# Replacements in an antibody Fv against kiwifruit cysteine proteinase inhibitor 1

The target was cysteine proteinase inhibitor 1 from Actinidia chinensis var. chinensis: GRKRVAAGGWRPIENLNSAEVQDVAQFAVSEHNKQANDELQYQSVVRGYTQVVAGTNYRLVIAAKDGAVVGNYEAVVWDKPWMHFRNLTSFRKV

The starting Fv, numbered sequentially along its heavy (H:) and light (L:) chains, was: VH: QVQLQQWGAGLLKPSETLSLTCAVYGGFDSSSLWSWIRQPPGKGLEWIGEISLKGNTHYNPSLKSRVTMSVDTSKNQFSLKVSSVTAADTAVYFCAREEPPVAGFGVWGKGTTVTVSS VL: QSVLTQPPSASGTPGQRVSISCSGSSSNIGLYYVWWYQQLPGTAPKLLIFGNDERPSGVPDRFSGSKSGTSASLAISGLRSEDEADYYCAAWEDSSKTWVFGTGTKVTVL

Computed backbone of the complex, before any changes:
Amino acid sequence: GRKRVAAGGWRPIENLNSAEVQDVAQFAVSEHNKQANDELQYQSVVRGYTQVVAGTNYRLVIAAKDGAVVGNYEAVVWDKPWMHFRNLTSFRKV
Amino acid sequence: QVQLQQWGAGLLKPSETLSLTCAVYGGFDSSSLWSWIRQPPGKGLEWIGEISLKGNTHYNPSLKSRVTMSVDTSKNQFSLKVSSVTAADTAVYFCAREEPPVAGFGVWGKGTTVTVSS
Amino acid sequence: QSVLTQPPSASGTPGQRVSISCSGSSSNIGLYYVWWYQQLPGTAPKLLIFGNDERPSGVPDRFSGSKSGTSASLAISGLRSEDEADYYCAAWEDSSKTWVFGTGTKVTVL
């Protein structure tokens, strides 16, 4: 059968349009803007991966506008929904 | 480099409240979660609960009714209280940091021995 | 009382390979990473393996981890006297949303 991500690996996200993925991506841009005093405008999720930990690590490539220019940004987010914990681990232009 | 220093009363009577504090040096920030884990004499490890820098908590269901954790960001500290203690609460108590990318317990305090007398 | 099952003890002579099993379930090891902790006598646990098989900086490569299905294994090759310690596996338990630890294995160097 298909080699699924073992619990130790990153697994491609099949449905990028799910409400869960969209919410995490919007959080990543919003949190980056707060931390970096930036004004990126979220557009879409280009691709992404999840990693099963205590909770979920998301690695998302996000399209966002910087003024008139759309760029791609890689974000890593650690999410534990049962305790309302979500943290932007890294954010960089790619 | 993150270091944890912990303290609290080590000898309690039954029905008293256990109270422990853990001070964080070198990085008390929102990237991590902060846990308490205990180890009864000669036995294994039991996770008690975790707290975020914003104060959101999640506790082991086996202890939830008696456990309260708190955070004091002005002092870079987080704390554990366990109410209505009995001899079964006798253990070494450790604070620990749950951190990416490890996403497990990469940094531990040295432990505080708590003995509940008869 | 969530539990990952480990043998209570394992032993070897210096230079030998010792393996420690960790048996869990579909709701913990089957879904999540396995972590391993080393606890030297009288000290706090120290992270030895994360992500099933990765070593933090400073952990010698003679420590290795693996996972298959709902079980995991820690191997210590080239056993040394300083490896005498208790070893615990750990995983996240999805059904209770808790960290769970193994029952522990005391490794003795003969």

Every structure and effect described here came from a computational prediction of the interface, not from measurement.

## H:S32Y/H:N56Y

H:S32 in CDR-H1 grazed target residue F85 (target residues carry no prefix), and H:N56 in CDR-H2 hydrogen-bonded to the backbone of M83 and H84. With tyrosine at both positions, predicted affinity increased, and this variant became the reference, the design to build on and compare against.

H:Y56 lay against M83 and H84, while H:Y32 remained peripheral. A ring may cover that surface better than a small amide, but neither replacement was tested alone.

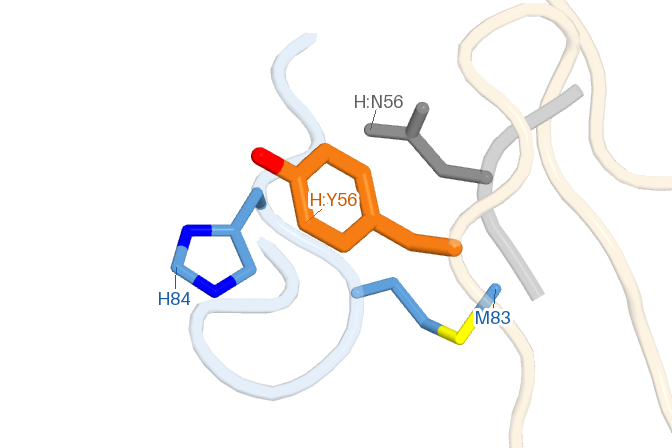
H:N56Y beside M83 and H84, with the old side chain gray, the new one orange and target residues blue. Here and below, any dashes link polar atoms that lie close in one sampled model; the text follows the consensus of the predictions, so the two can differ.

## H:E50L/H:T57L/L:Y33F

In CDR-H2, H:E50 formed a salt bridge with K80, hydrogen-bonded to W82 and touched M83, which H:T57 only brushed. L:Y33 in CDR-L1 hydrogen-bonded to Q51 and rested against Q51 and V53. Predicted affinity decreased sharply.

The Fv could not be placed reliably, so no new contacts could be read. Leaving the charge of K80 with one fewer partner was a plausible cause, though the other replacements may have contributed.

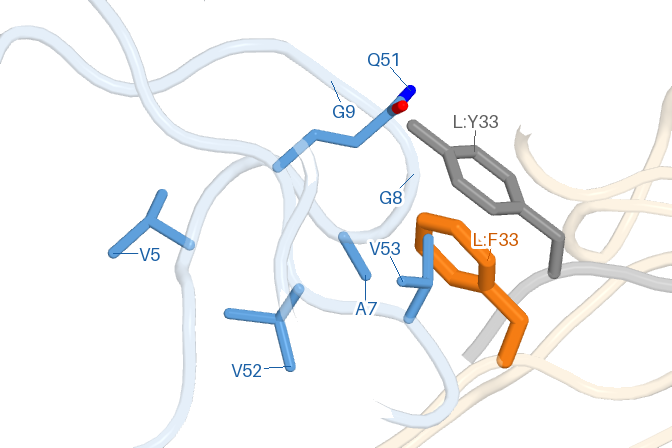
L:Y33F with target residues including G8, Q51 and V53.

## H:S30D/H:Y32S/H:Y56N

This variant undid both tyrosines and added an aspartate to CDR-H1. H:S30 and H:Y32 had skimmed F85, and H:Y56 had covered M83 and H84. Predicted affinity was essentially unchanged, and the reference stayed.

H:N56 kept contact with M83, while H:D30 and H:S32 hardly reached the target. Either the aspartate compensated, or the tyrosines mattered less than their first result suggested.

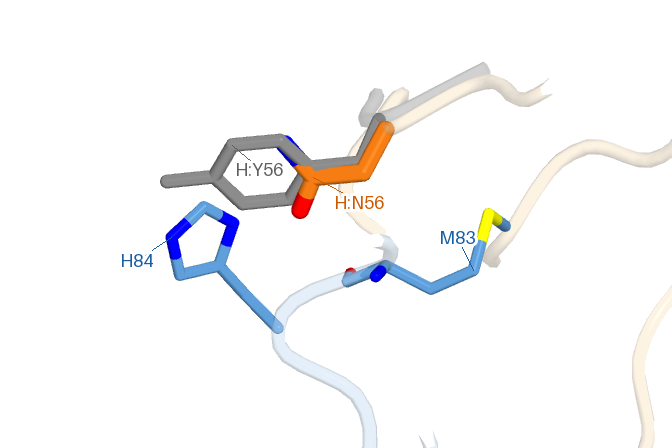
H:Y56N beside M83 and H84.

## L:Y33Q

Glutamine replaced the ring that had met Q51 and V53. Predicted affinity held steady, so the replacement was not kept.

L:Q33 touched G9 and Q51 and hydrogen-bonded to the backbone of G9 and V52. These polar contacts may have offset the lost aromatic surface.

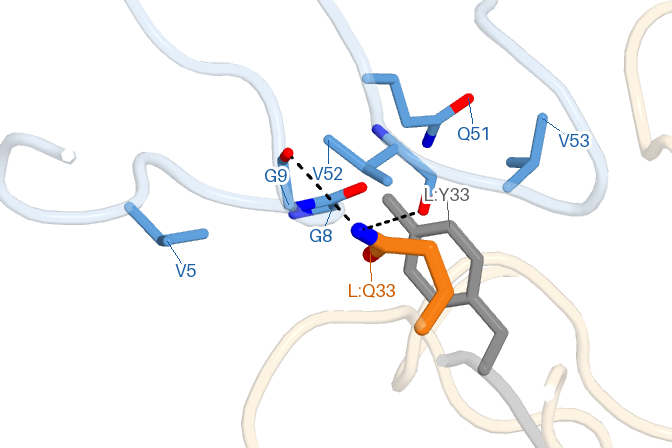
L:Y33Q near G9, Q51, V52 and V53.

## L:Y33H

The same tyrosine, with its hydrogen bond to Q51, became histidine. There was no appreciable change in predicted affinity.

L:H33 preserved that bond but lost V53, which H:A103 now touched. A smaller polar ring apparently sufficed.

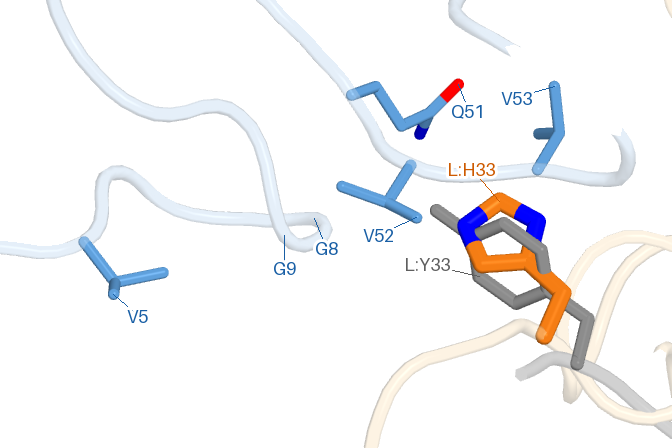
L:Y33H near Q51, V52 and V53.

## L:Y32S

The neighbouring CDR-L1 tyrosine had leaned on V52 and V53. Serine increased predicted affinity and was carried into the reference.

L:S32 touched V52 and hydrogen-bonded to its backbone. L:L31 and L:D94 also reached V52, and L:W92 gained a hydrogen bond to the V53 backbone. Removing bulk probably let the light chain settle closer to this strand, whose backbone offered polar partners despite its hydrophobic side chains.

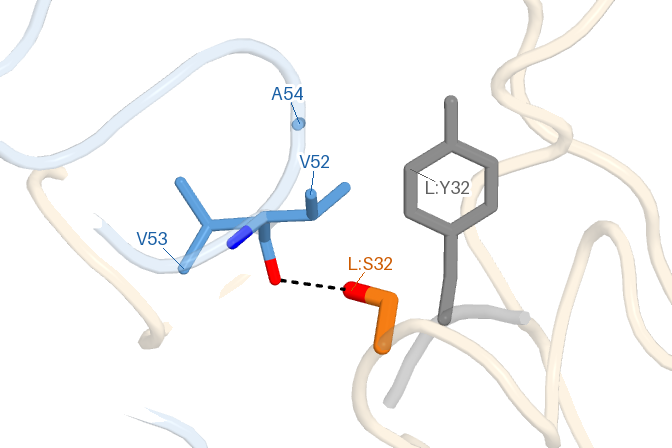
L:Y32S beside V52, V53 and A54.

## H:E99M

H:E99 in CDR-H3 had only marginal contact with W78. Methionine left predicted affinity about where it was.

H:M99 was just as peripheral. A hydrophobic side chain generally helps when it becomes buried, and this position seemed to offer little burial.

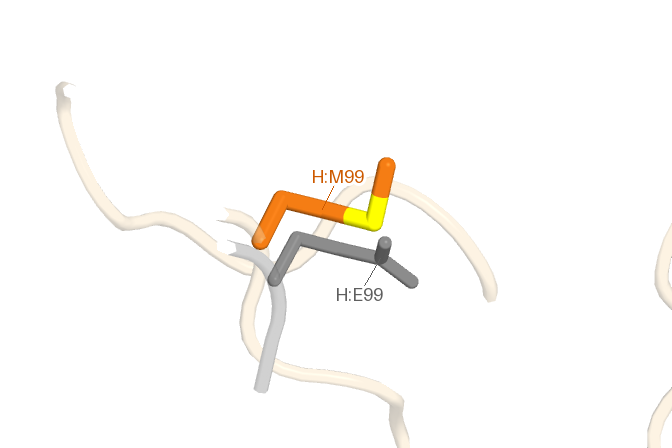
H:E99M, with no target residue close enough to draw.

## H:S31G/H:A103P/L:W99Y

H:S31 in CDR-H1 hydrogen-bonded through its backbone to N87, H:A103 in CDR-H3 had no lasting contact, and L:W99 in CDR-L3 touched A54. Predicted affinity scarcely moved, and none of the replacements was kept.

Glycine preserved the bond, which needed no side chain, and L:Y99 still met A54. H:P103 reached V53, A54 and W78, but the added contact brought no net gain in this combination.

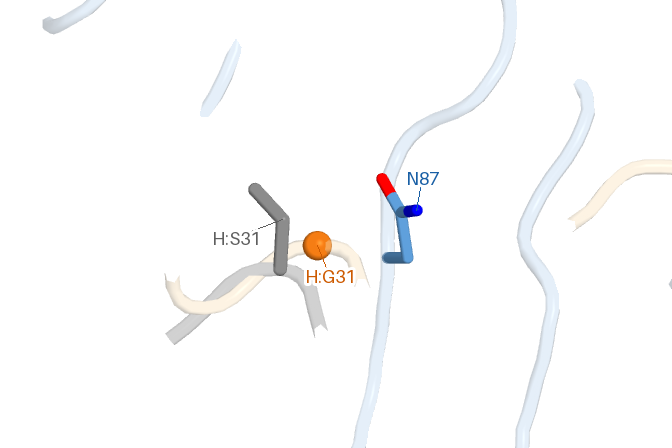
H:S31G beside N87.

## H:Y56N/L:D94L

H:Y56 had covered M83 and H84, and L:D94 in CDR-L3 had touched V52. The variant matched the reference in predicted affinity.

Both new residues kept the same partners. Leucine might seem a better neighbour for valine than aspartate, but any advantage was either small or cancelled by the other replacement.

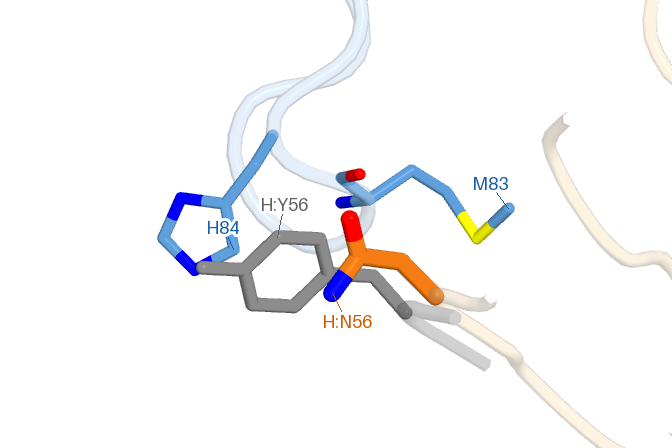
H:Y56N next to M83 and H84.

## H:S31G/H:Y56N/L:W92Y

L:W92 in CDR-L3 sat against V53, A54 and W82 and hydrogen-bonded to the V53 backbone. It was replaced along with H:S31, at N87, and H:Y56, at M83 and H84. Predicted affinity remained similar.

L:Y92 lost the hydrogen bond but kept the same neighbours, suggesting that aromatic coverage mattered more than the bond. H:G31 still held N87, and H:N56 bonded to the M83 backbone.

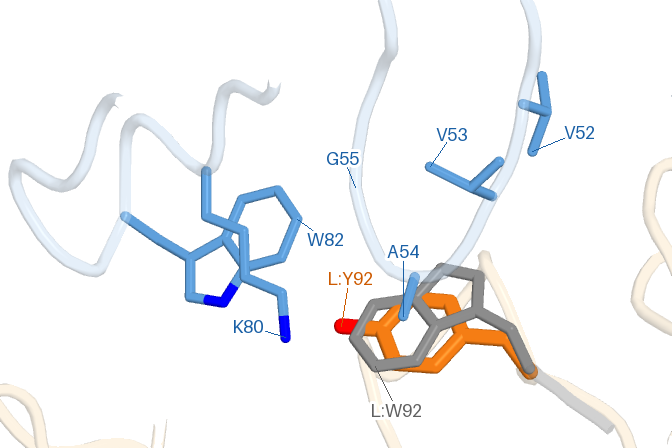
L:W92Y among target residues including V53, A54 and W82.

## H:T57Y/L:S32Y/L:K97M

H:T57 had brushed M83, L:S32 had bonded to the V52 backbone, and L:K97 in CDR-L3 had rested on W82. A large decrease in predicted affinity followed.

H:Y57 and L:M97 kept their predecessors' contacts. L:Y32 gained a hydrogen bond to R2 but lost the one to V52, and L:L31 also left V52. Restoring this bulky ring probably contributed, although the contacts did not explain the full size of the loss.

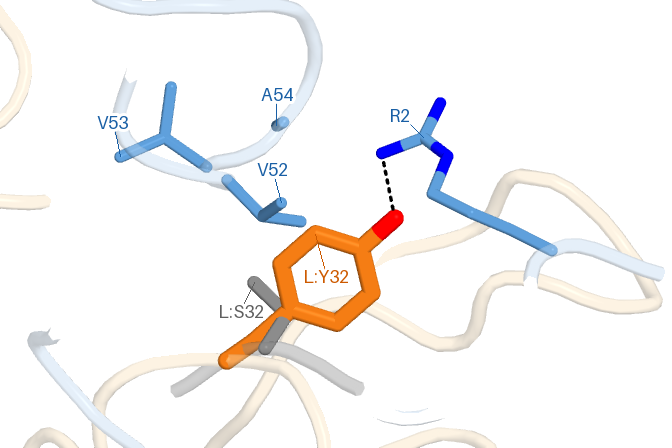
L:S32Y with R2, V52, V53 and A54.

## H:E50F/H:E98L/L:K97Y

H:E50 and the CDR-H3 residue H:E98 both formed salt bridges with K80, and they touched M83 and W78 respectively. L:K97 lay against W82. Predicted affinity decreased steeply, and no trustworthy arrangement of the complex emerged.

Burying a lysine without a countercharge is costly, so K80 probably needed these acids despite its hydrophobic surroundings. Both variants lacking H:E50 fared this way, though neither isolated it.

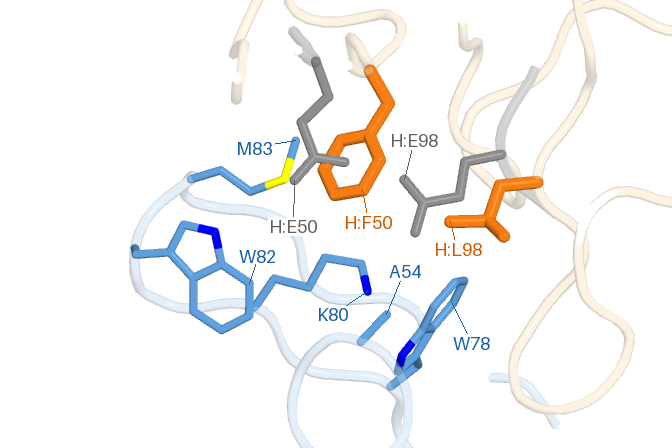
H:E50F/H:E98L around K80, with A54, W78, W82 and M83.

## H:S31G

The serine whose backbone bonded to N87 was now replaced alone. Predicted affinity showed no real change.

H:G31 made the same bond, so the serine side chain appeared dispensable.

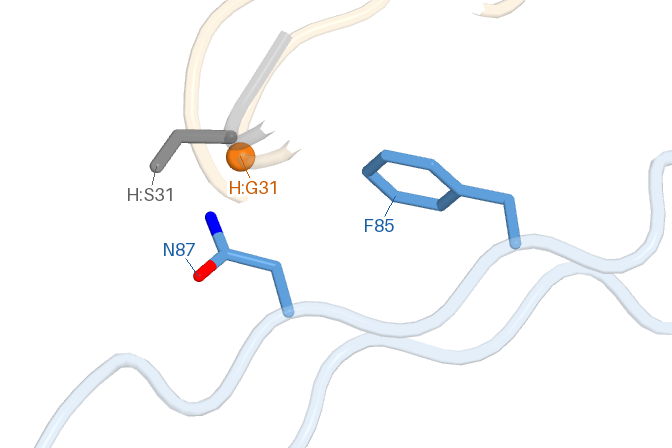
H:S31G beside F85 and N87.

## H:S31G/L:W92L

The same glycine replacement, next to N87, was paired with leucine in place of the tryptophan spanning V53, A54 and W82. Predicted affinity decreased.

L:L92 reached only A54, both L:L31 and L:S32 lost V52, and H:G31 no longer bonded to N87. Because H:S31G alone had been neutral, leucine was the likely cause. It is hydrophobic, but lacks the broad, flat face that seemed to bridge this site.

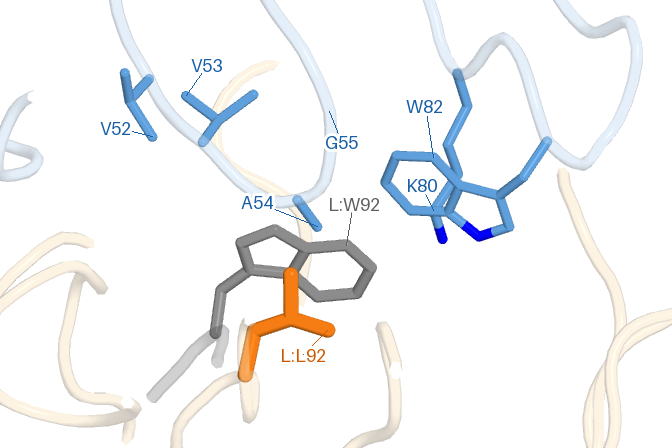
L:W92L among target residues including V53, A54 and W82.

## H:S52F/H:Y56H

In CDR-H2, H:S52 had just reached M83, while H:Y56 lay over M83 and H84. Predicted affinity stayed level.

H:F52 met H84 and F85, and H:H56 kept the tyrosine's partners. Elsewhere, L:W92 lost its hydrogen bond and L:D94 left V52, so gains and losses may have balanced.

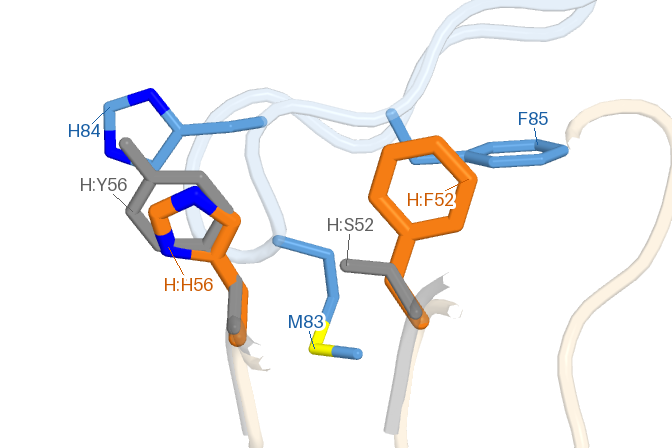
H:S52F/H:Y56H beside M83, H84 and F85.

## L:W92Y/L:W99Y

Both CDR-L3 tryptophans touched A54, with L:W92 also spanning V53 and W82. Exchanging them for tyrosines made little difference to predicted affinity.

The new rings covered the same residues, although the hydrogen bonds from L:W92 and L:S32 to the target backbone disappeared. Tyrosine again seemed broad enough to stand in for L:W92.

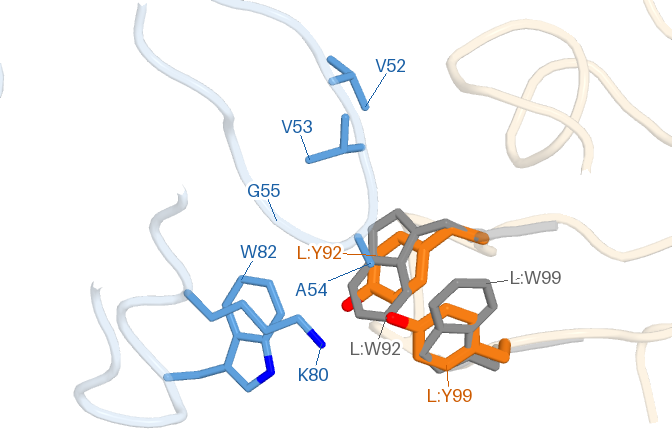
L:W92Y/L:W99Y near V53, A54 and W82.

## H:S31G/H:Y56N/L:W92L

These replacements altered the residues facing N87, the M83 and H84 pair, and the patch formed by V53, A54 and W82. The result was a decrease in predicted affinity.

L:L92 again held only A54, and L:L31 and L:S32 released V52. The earlier H:S31G/H:Y56N/L:W92Y variant differed only in having tyrosine here and had matched the reference. That comparison isolated the leucine and supported the need for an aromatic ring.

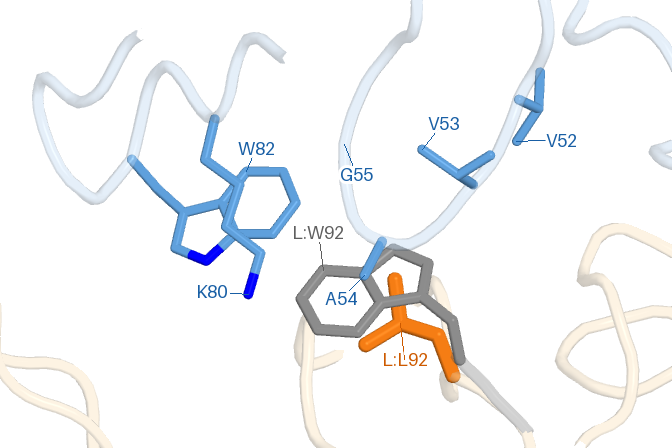
L:W92L near V52, V53, A54 and W82.

## H:A103P/L:L31R/L:Y33V

H:A103 lacked a steady partner, and L:L31 in CDR-L1 touched V52. L:Y33 lay against Q51 and V53, hydrogen-bonding to Q51 and the G8 backbone. Predicted affinity increased, making this variant the reference.

H:P103 settled against V53 and W78, while nearby H:P101 bonded through its backbone to N57 and H:V102 reached A6. L:V33 touched Q51 and formed a backbone-to-backbone hydrogen bond with V52, which L:S32 released and L:R31 only skimmed. Proline may have steadied CDR-H3 against a hydrophobic patch, but it had brought no gain in an earlier combination and could not take sole credit.

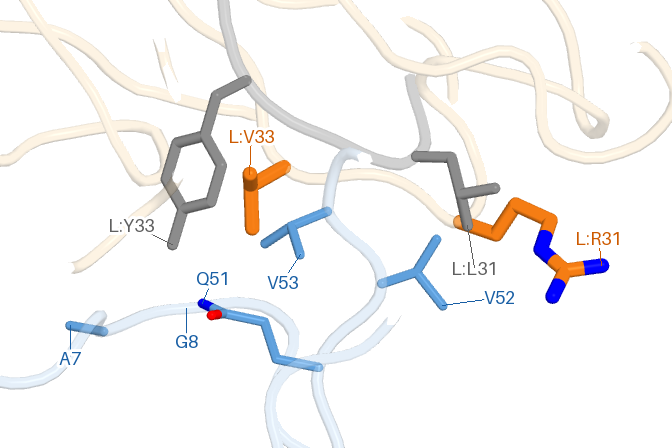
L:L31R/L:Y33V with A7, G8, Q51, V52 and V53.

## L:V33Y

Tyrosine was restored in place of the valine that touched Q51 and bonded to V52. Predicted affinity was about the same, and valine stayed.

L:Y33 regained its hydrogen bonds to G8 and Q51 and touched A6, Q51, V52 and V53. Since the two residues performed alike, the preceding gain probably came from H:A103P, L:L31R or their combination.

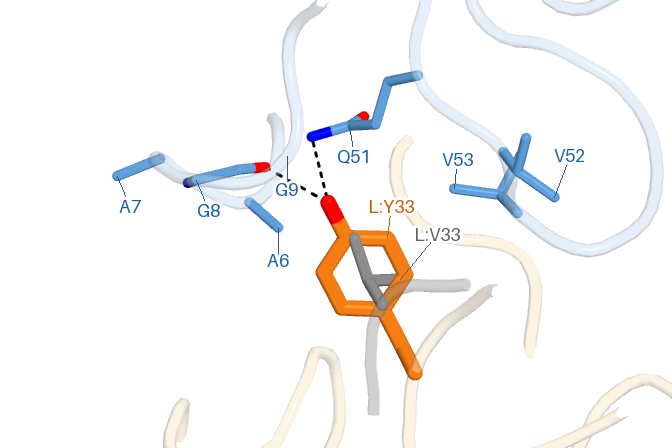
L:V33Y near A6, G8, Q51, V52 and V53.

## The final design and what the target favored

The best design carried H:S32Y/H:N56Y/H:A103P/L:L31R/L:Y32S/L:Y33V. Its interface was modelled with confidence, and its predicted affinity was far above that of the starting Fv.

Its sequence was: VH: QVQLQQWGAGLLKPSETLSLTCAVYGGFDSSYLWSWIRQPPGKGLEWIGEISLKGYTHYNPSLKSRVTMSVDTSKNQFSLKVSSVTAADTAVYFCAREEPPVPGFGVWGKGTTVTVSS VL: QSVLTQPPSASGTPGQRVSISCSGSSSNIGRSVVWWYQQLPGTAPKLLIFGNDERPSGVPDRFSGSKSGTSASLAISGLRSEDEADYYCAAWEDSSKTWVFGTGTKVTVL

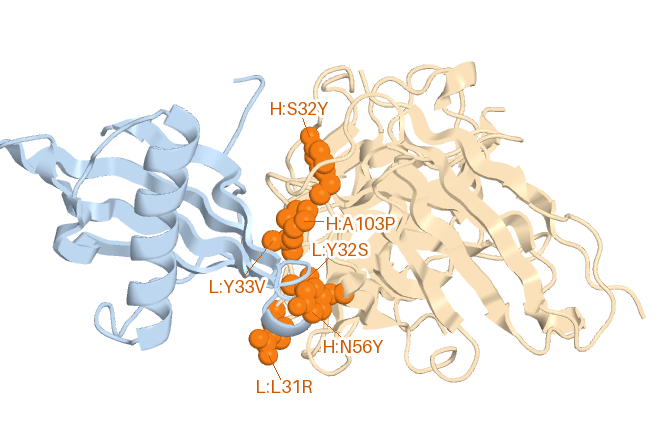
The final complex, with the target pale blue, the binder pale orange and side chains that differ from the start shown as orange spheres.

The predictions favored keeping the acidic H:E50 and H:E98 paired with K80, surrounded by nonpolar contacts: H:L33 on W78 and F85, H:P100 on W78 and T89, and H:P103 on V53 and W78. In the light chain, they favored tryptophan or tyrosine at L:92 to span V53, A54 and W82, and a small serine over tyrosine at L:32, beside the V52 strand. L:E54 also formed a salt bridge with R4 in the final model, but its contribution was never tested.

Other positions were more permissive. L:33 accepted tyrosine, glutamine, histidine or valine, H:56 accepted tyrosine, asparagine or histidine in the combinations tried, and L:99 accepted tryptophan or tyrosine.

The predictions argued against hydrophobic replacements for the acids around K80, leucine at L:92 and renewed bulk at L:32. Extra hydrophobic surface at H:52, H:99 or L:94 brought no evident predicted benefit.